The target was transcription initiation factor TFIID subunit 14 from Saccharomyces cerevisiae, or possibly a single domain of it, and the binder was a 123-residue nanobody.

Target sequence: SVKGSVDLEKLAFGLTKLNEDDLVGVVQMVTDNKTPEMNVTNNVEEGEFIIDLYSLPEGLLKSLWDYVKKNT

Starting nanobody: QVQLQESGGGLVQAGGSLRLSCAASERLDSDYSVGWFRQAPGREREFLAQISISDGRTYYAESVKDRTTISRDNAKNTVYLEMNNLNADDTGIYFCAAREAKFDGGFILRYYWGQGTQVTVSS

This is the structural model for those sequences.
């Protein structure tokens, strides 16, 4: 449940608490930094966004964690 | 699967108020927030307000926060949107959406949309 310096369960919980505008920021950050190794589903037409947090590079995880801390 | 039914739309005079209802087909658990959005002709869907089911926290779009209230009736699975001091720019289709956000093997975000209710503001 920790990858690099980031506790993934705490990150996920924080992501669930973001308001609508800040959640758009998360989607943009993940999309802008997508690599083939990441397991991410972003199906806007179906209203679905799914991230396997363990599949994200450590740098992106830290950026997301900083973002969550700033906006929660 | 969660289904939502909006009601309360119609014709409203400028300067007046609206109160919309969003009834959920089942009780929403703590993983949900309910939001209101609107879409004017020829424009993209615009976020207005949201309320978290777990703790009742609200968040409003800056453009409407001074005249808008989102609330929830805990007993009825219903979320309300009130908006005062309406003008012609408020005309559009108003949608509610239930946003499910949870951690279950990954971070999962899903939206379930209502069909919308038309609000028309006469000047």
């Amino acid at each position: 449940s920790v990858k690099g310096s980031v506790d993934l369960e705490k990150l996920a919980f924080g992501l669930t608490k973001l308001n609508e505008d800040d959640l758009v920021g998360v989607v943009q950050m993940v999309t802008d930094n997508k690599t083939p190794e990441m397991n991410v589903t972003n199906n806007v037409e179906e209203g679905e966004f799914i991230i396997d947090l363990y599949s994200l590079p450590e740098g992106l995880l830290k950026s997301l964690w900083d973002y969550v801390k700033k906006n929660t | 699967q969660v289904q939502l039914q909006e009601s309360g739309g119609g014709l409203v005079q400028a300067g007046g108020s609206l109160r919309l209802s969003c009834a959920a087909s089942e009780r929403l658990d703590s993983d949900y927030s309910v939001g209101w959005f609107r879409q004017a002709p020829g424009r993209e869907r615009e976020f207005l307000a949201q309320i978290s089911i777990s703790d009742g926290r609200t968040y409003y779009a800056e453009s409407v926060k001074d005249r808008t209230t989102i609330s929830r009736d805990n007993a009825k699975n219903t979320v309300y949107l009130e908006m005062n001091n309406l003008n012609a720019d408020d005309t559009g289709i108003y949608f509610c959406a239930a946003r499910e956000a949870k951690f279950d093997g990954g971070f999962i975000l899903r939206y379930y949309w209502g069909q919308g209710t038309q609000v028309t503001v006469s000047s």

Residues are numbered sequentially along each chain, not by an antibody scheme. The site comprised a helical stretch of the target around Ala12 and Thr16, the acidic Glu20 and Asp21, and a strand from Gly47 to Ile51. The nanobody's CDR3 paired with that strand through backbone hydrogen bonds, while CDR2 met the target near Asn19.

All structures and binding effects described here were inferred by computation, not observed. Each mutant was made from, and compared with, the best design so far, called the parent. Mutations always refer to the nanobody.

Tyr111→Lys, in CDR3, lowered computed binding. The tyrosine had rested against target Glu20 and hydrogen-bonded to it. Lysine formed a salt bridge there and kept the backbone bond to target Gly47, but the binder's Arg99 lost its own bridge to Glu20. The new charge may simply have displaced an existing one, at the cost of the ring.

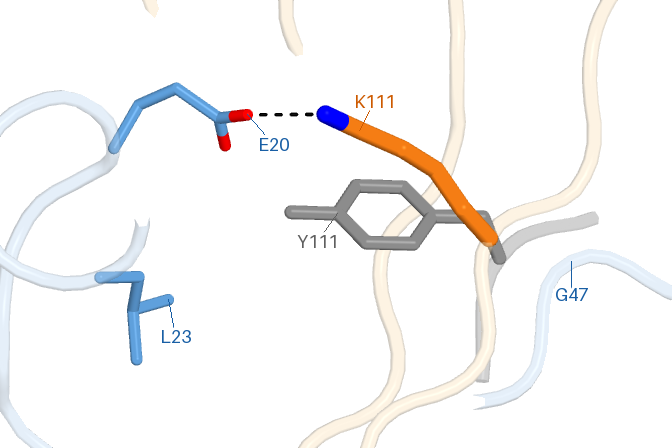
Tyr111→Lys beside target Glu20, Leu23 and Gly47, with the old side chain gray, the new one orange and target residues blue. The close-ups each come from a single predicted structure, whose polar contacts are dashed; the text follows the consensus of the predictions, so the two can differ.

Tyr111→Thr left the nanobody far less likely to bind, by the model. The backbone bond to target Gly47 survived, but both contacts with target Glu20 disappeared, presumably because threonine was too short to reach.

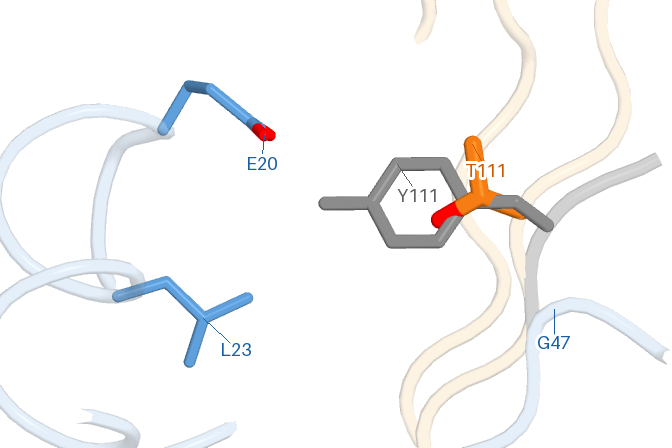
Tyr111→Thr with target Glu20, Leu23 and Gly47.

With Ile108→Phe, in CDR3, computed binding stayed about level. Either side chain lay against target Ile50, suggesting room for more than one hydrophobic shape. The binder's Arg110 gained bonds to target Glu46 while its Phe107 lost touch with target Leu53. The parent was kept.

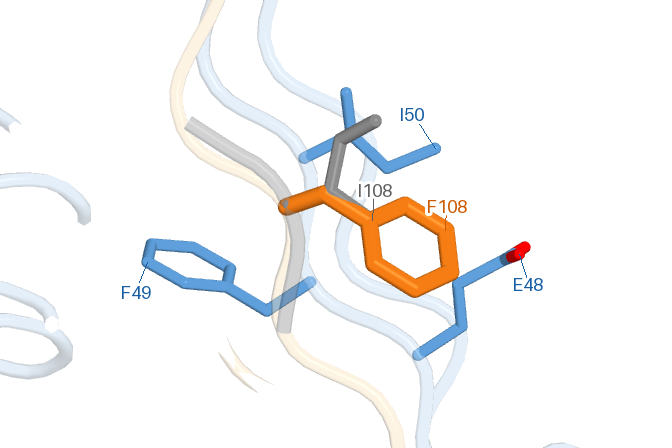
Ile108→Phe near target Glu48, Phe49 and Ile50.

Phe103→Tyr, also in CDR3, raised computed binding. The ring still sat on target Ala12 and now reached Glu9 on the same helix. A hydroxyl plausibly suited this polar edge, although no new hydrogen bond appeared. This mutant became the parent.

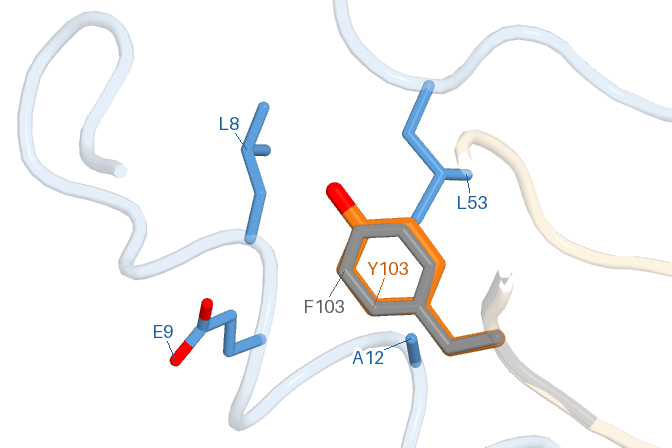
Phe103→Tyr among target Leu8, Glu9, Ala12 and Leu53.

Leu109→Asn made little difference to computed binding and was not carried forward. This CDR3 position lost its hydrophobic contacts with target Leu23 and Phe49 but kept its backbone bond to Phe49. Elsewhere, the binder's Arg99 and Tyr111 loosened their hold on target Glu20, while its Phe107 reached target Phe49 and its Trp113 bonded to the target backbone at Glu46. Those gains may have offset the losses.

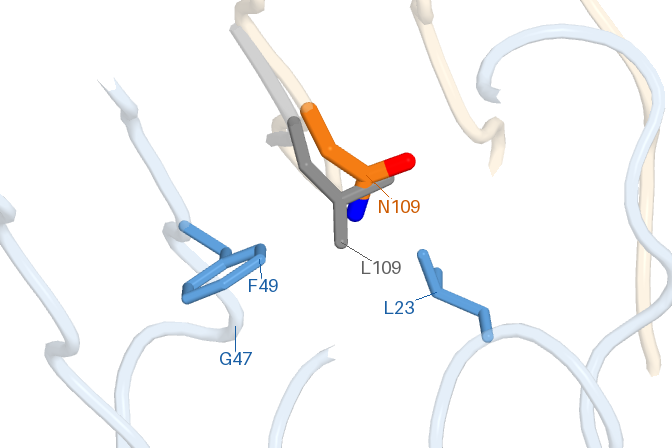
Leu109→Asn beside target Leu23, Gly47 and Phe49.

After Tyr59→Pro, in CDR2, computed binding fell sharply. Tyrosine had lain across target Asn19 and Asp21, hydrogen-bonding to the latter, whereas proline touched only Asn19. A new salt bridge from binder Asp55 to target Lys17 did not compensate. The missing bond to Asp21 was a likely cause, and proline may also have strained the backbone.

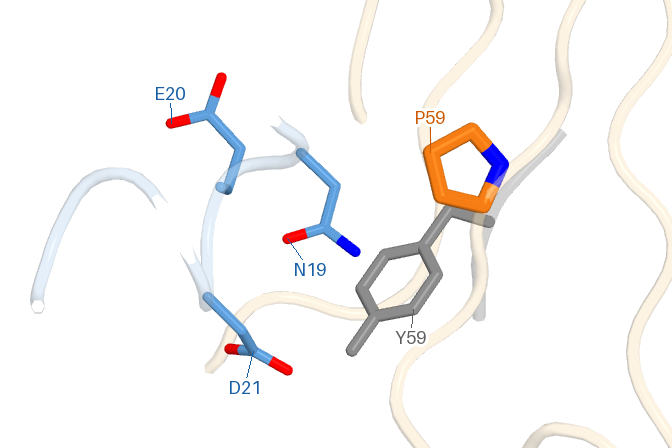
Tyr59→Pro with target Asn19, Glu20 and Asp21.

The Arg110→Asn mutant was less likely to bind, by the model. In CDR3, arginine had lain along target Glu48 and formed a salt bridge with it. The short, neutral asparagine only grazed target Gly47 and Glu48, so reach and positive charge seemed useful here.

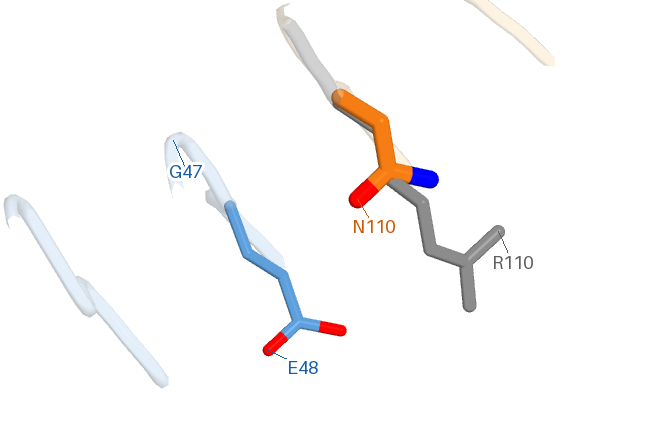
Arg110→Asn next to target Gly47 and Glu48.

Tyr32→Phe, in CDR1, left computed binding essentially unchanged. Neither ring made lasting contact with the target, so the hydroxyl apparently had little to contribute. The parent stayed.

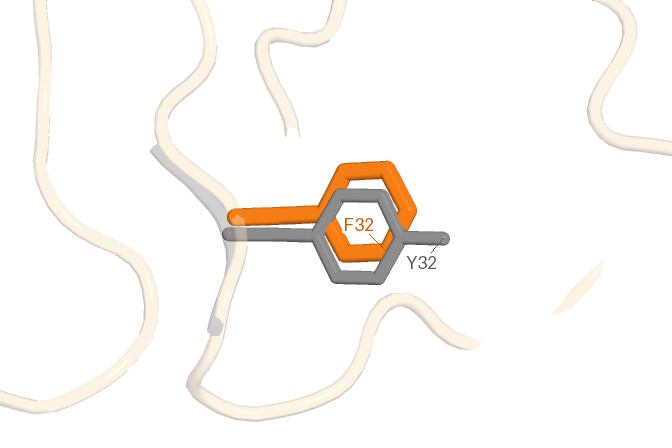
Tyr32→Phe, with no target residue near enough to draw.

Gly106→Lys, in CDR3, made the nanobody more likely to bind, by the model. Glycine had only brushed target Ile51, whereas lysine lay against target Ile50, Ile51 and Asp52. Its long aliphatic stem probably covered unused surface at the end of the strand. The charge may have suited Asp52 too, though no salt bridge was seen. The mutation joined Tyr103 in the new parent.

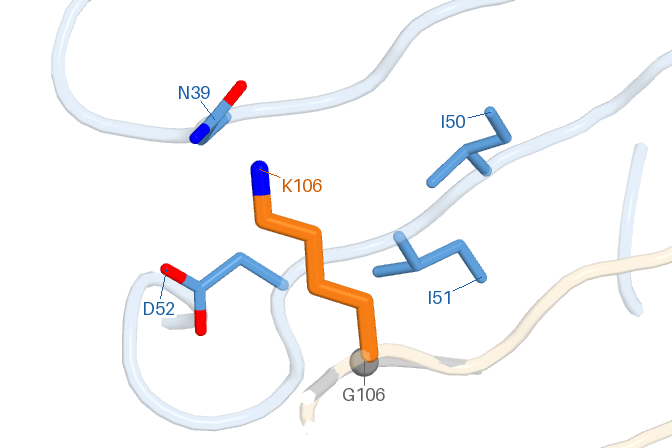
Gly106→Lys beside target Asn39, Ile50, Ile51 and Asp52.

For Ser52→Ala, in CDR2, computed binding hardly moved. Neither small side chain engaged the target consistently, and serine was retained.

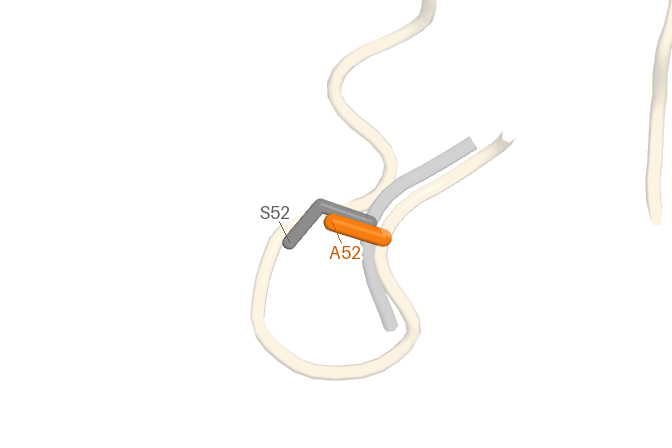
Ser52→Ala, with no target residue within drawing range.

Tyr111→Ser sent computed binding down. Like threonine, serine kept the backbone bond to target Gly47 but no contact with target Glu20, and binder Arg99 also lost its bond to the target backbone at Leu18. All three replacements pointed to the value of the tyrosine ring against Glu20, though the contacts did not explain why threonine cost the most.

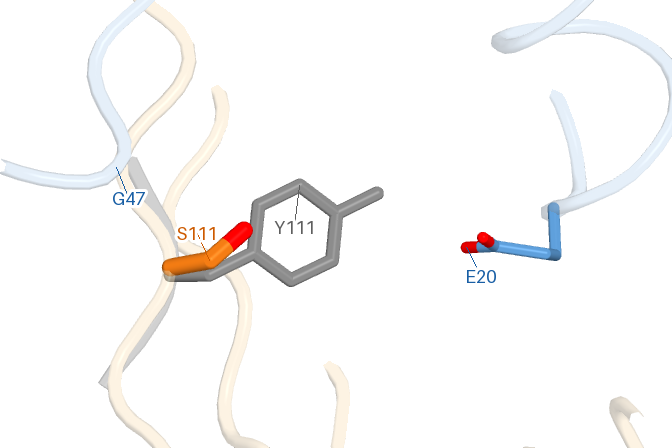
Tyr111→Ser with target Glu20 and Gly47.

Tyr103→His reduced computed binding. In this parent the tyrosine rested on target Ala12 alone, its Glu9 contact having lapsed. Histidine touched more of the target helix, at Ala12, Phe13 and Thr16, but binder Gln50, Arg57 and Lys106 each lost a contact. The smaller ring may have shifted how the nanobody sat.

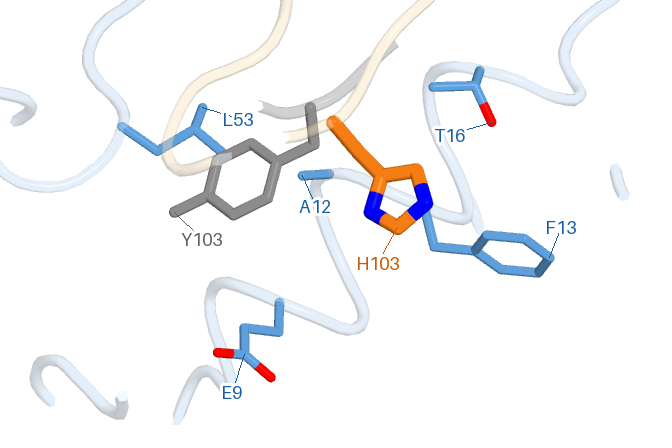
Tyr103→His among target Glu9, Ala12, Phe13, Thr16 and Leu53.

With Tyr59→Met, the nanobody was much less likely to bind, by the model. Methionine lay against target Leu18 and Asn19 but left target Asp21 without its hydrogen bond, and binder Gln50 lost its packing against target Asn19 and Glu20. Since a flexible side chain also fared badly, losing tyrosine's ring and hydroxyl explained both mutants better than proline's rigidity alone.

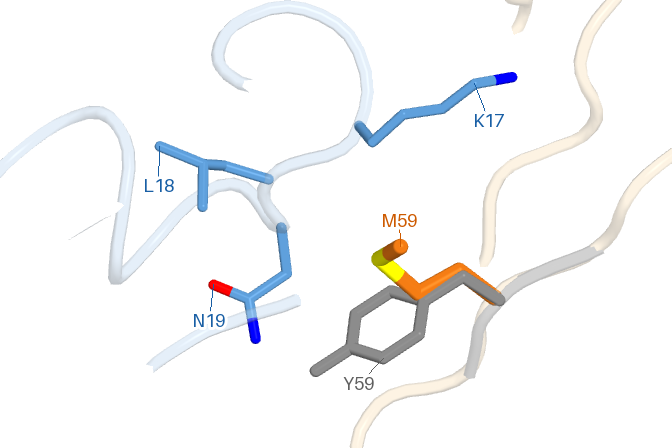
Tyr59→Met near target Lys17, Leu18 and Asn19, with the old binder laid onto the new pose.

Computed binding went up with Ser33→Thr, in CDR1. Neither residue had a stable contact with the target. Binder Gln50 gained a hydrogen bond to target Asn19, while Gln50, Arg57 and Tyr59 each gave up another contact. The extra methyl may have adjusted neighbouring side chains, but the contacts did not clearly account for the gain. This mutant became the parent.

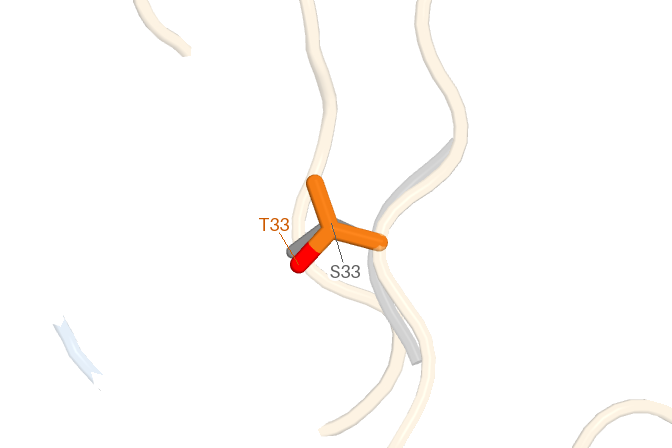
Ser33→Thr, with no target residue close enough to show.

Tyr103→Gln made binding less likely, by the model. Glutamine kept the contact with target Ala12, added one with target Phe13 and hydrogen-bonded to its backbone, but binder Phe107 came away from target Leu53. As with histidine, extra contacts did not appear to replace the large ring.

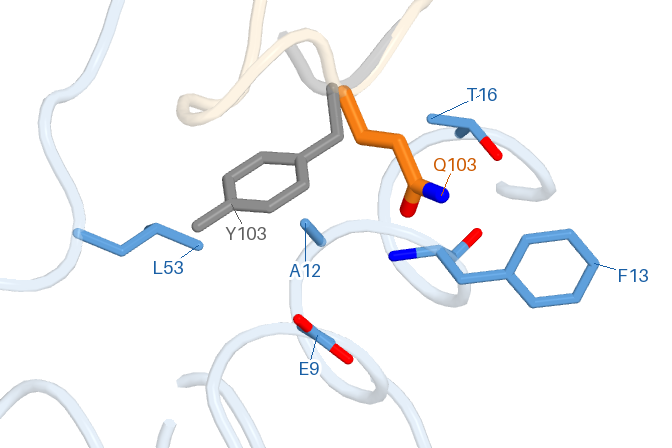
Tyr103→Gln with target Glu9, Ala12, Phe13, Thr16 and Leu53.

On Tyr103→Ser, computed binding dropped. Serine still touched target Ala12, while binder Phe107 traded target Leu53 for Leu23. A hydroxyl alone was evidently not enough, and tyrosine's advantage probably came from carrying it on a large aromatic ring.

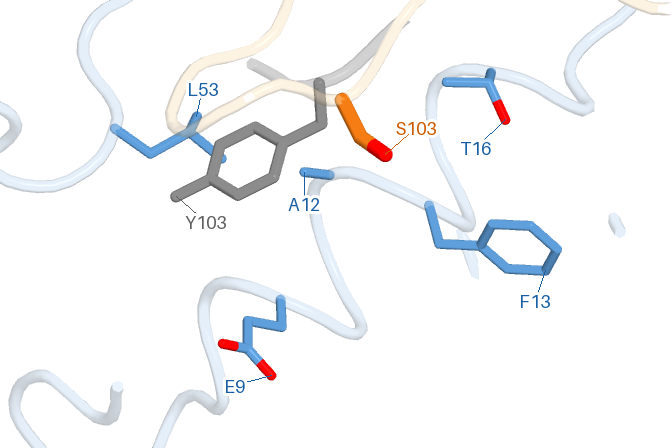
Tyr103→Ser beside target Glu9, Ala12, Phe13, Thr16 and Leu53.

The best design overall carried Ser33→Thr, Phe103→Tyr and Gly106→Lys. By the model, it was far more likely to bind than the starting nanobody, and its interface was predicted with confidence.

Final nanobody: QVQLQESGGGLVQAGGSLRLSCAASERLDSDYTVGWFRQAPGREREFLAQISISDGRTYYAESVKDRTTISRDNAKNTVYLEMNNLNADDTGIYFCAAREAKYDGKFILRYYWGQGTQVTVSS

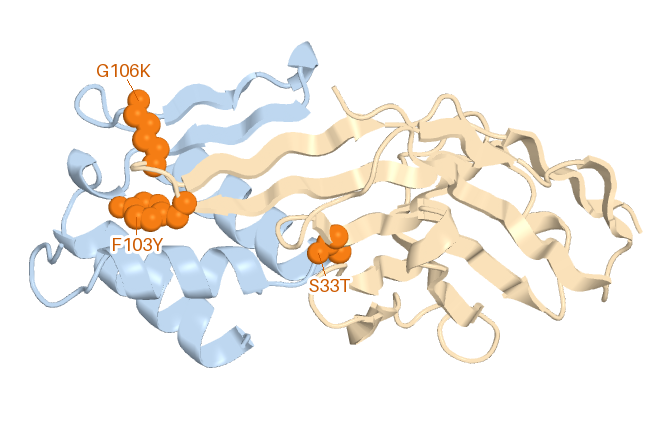
The whole final complex, with the target pale blue, the binder pale orange and side chains that differ from the start as orange spheres.

For this target, the predictions favored tyrosines against the acidic pair: binder Tyr111 on target Glu20 and binder Tyr59 bonded to target Asp21. They favored a third tyrosine at binder position 103, over target Ala12, and long basic side chains along the target strand, with Arg110 at Glu48 and Lys106 over Ile50 to Asp52. Threonine was preferred to serine at binder position 33, apparently indirectly.

CDR3 positions 107, 109 and 111 held the backbone pairing with the target strand. Binder Phe107 covered a largely hydrophobic patch and Arg99 bridged to target Glu20, though neither was tested by mutation. Binder positions 32, 52, 108 and 109 tolerated the one substitution tried at each. The changes to avoid, by the model, were replacing any of the three interface tyrosines with smaller or non-aromatic residues, even ones offering new contacts, and exchanging Arg110 for a short, neutral side chain.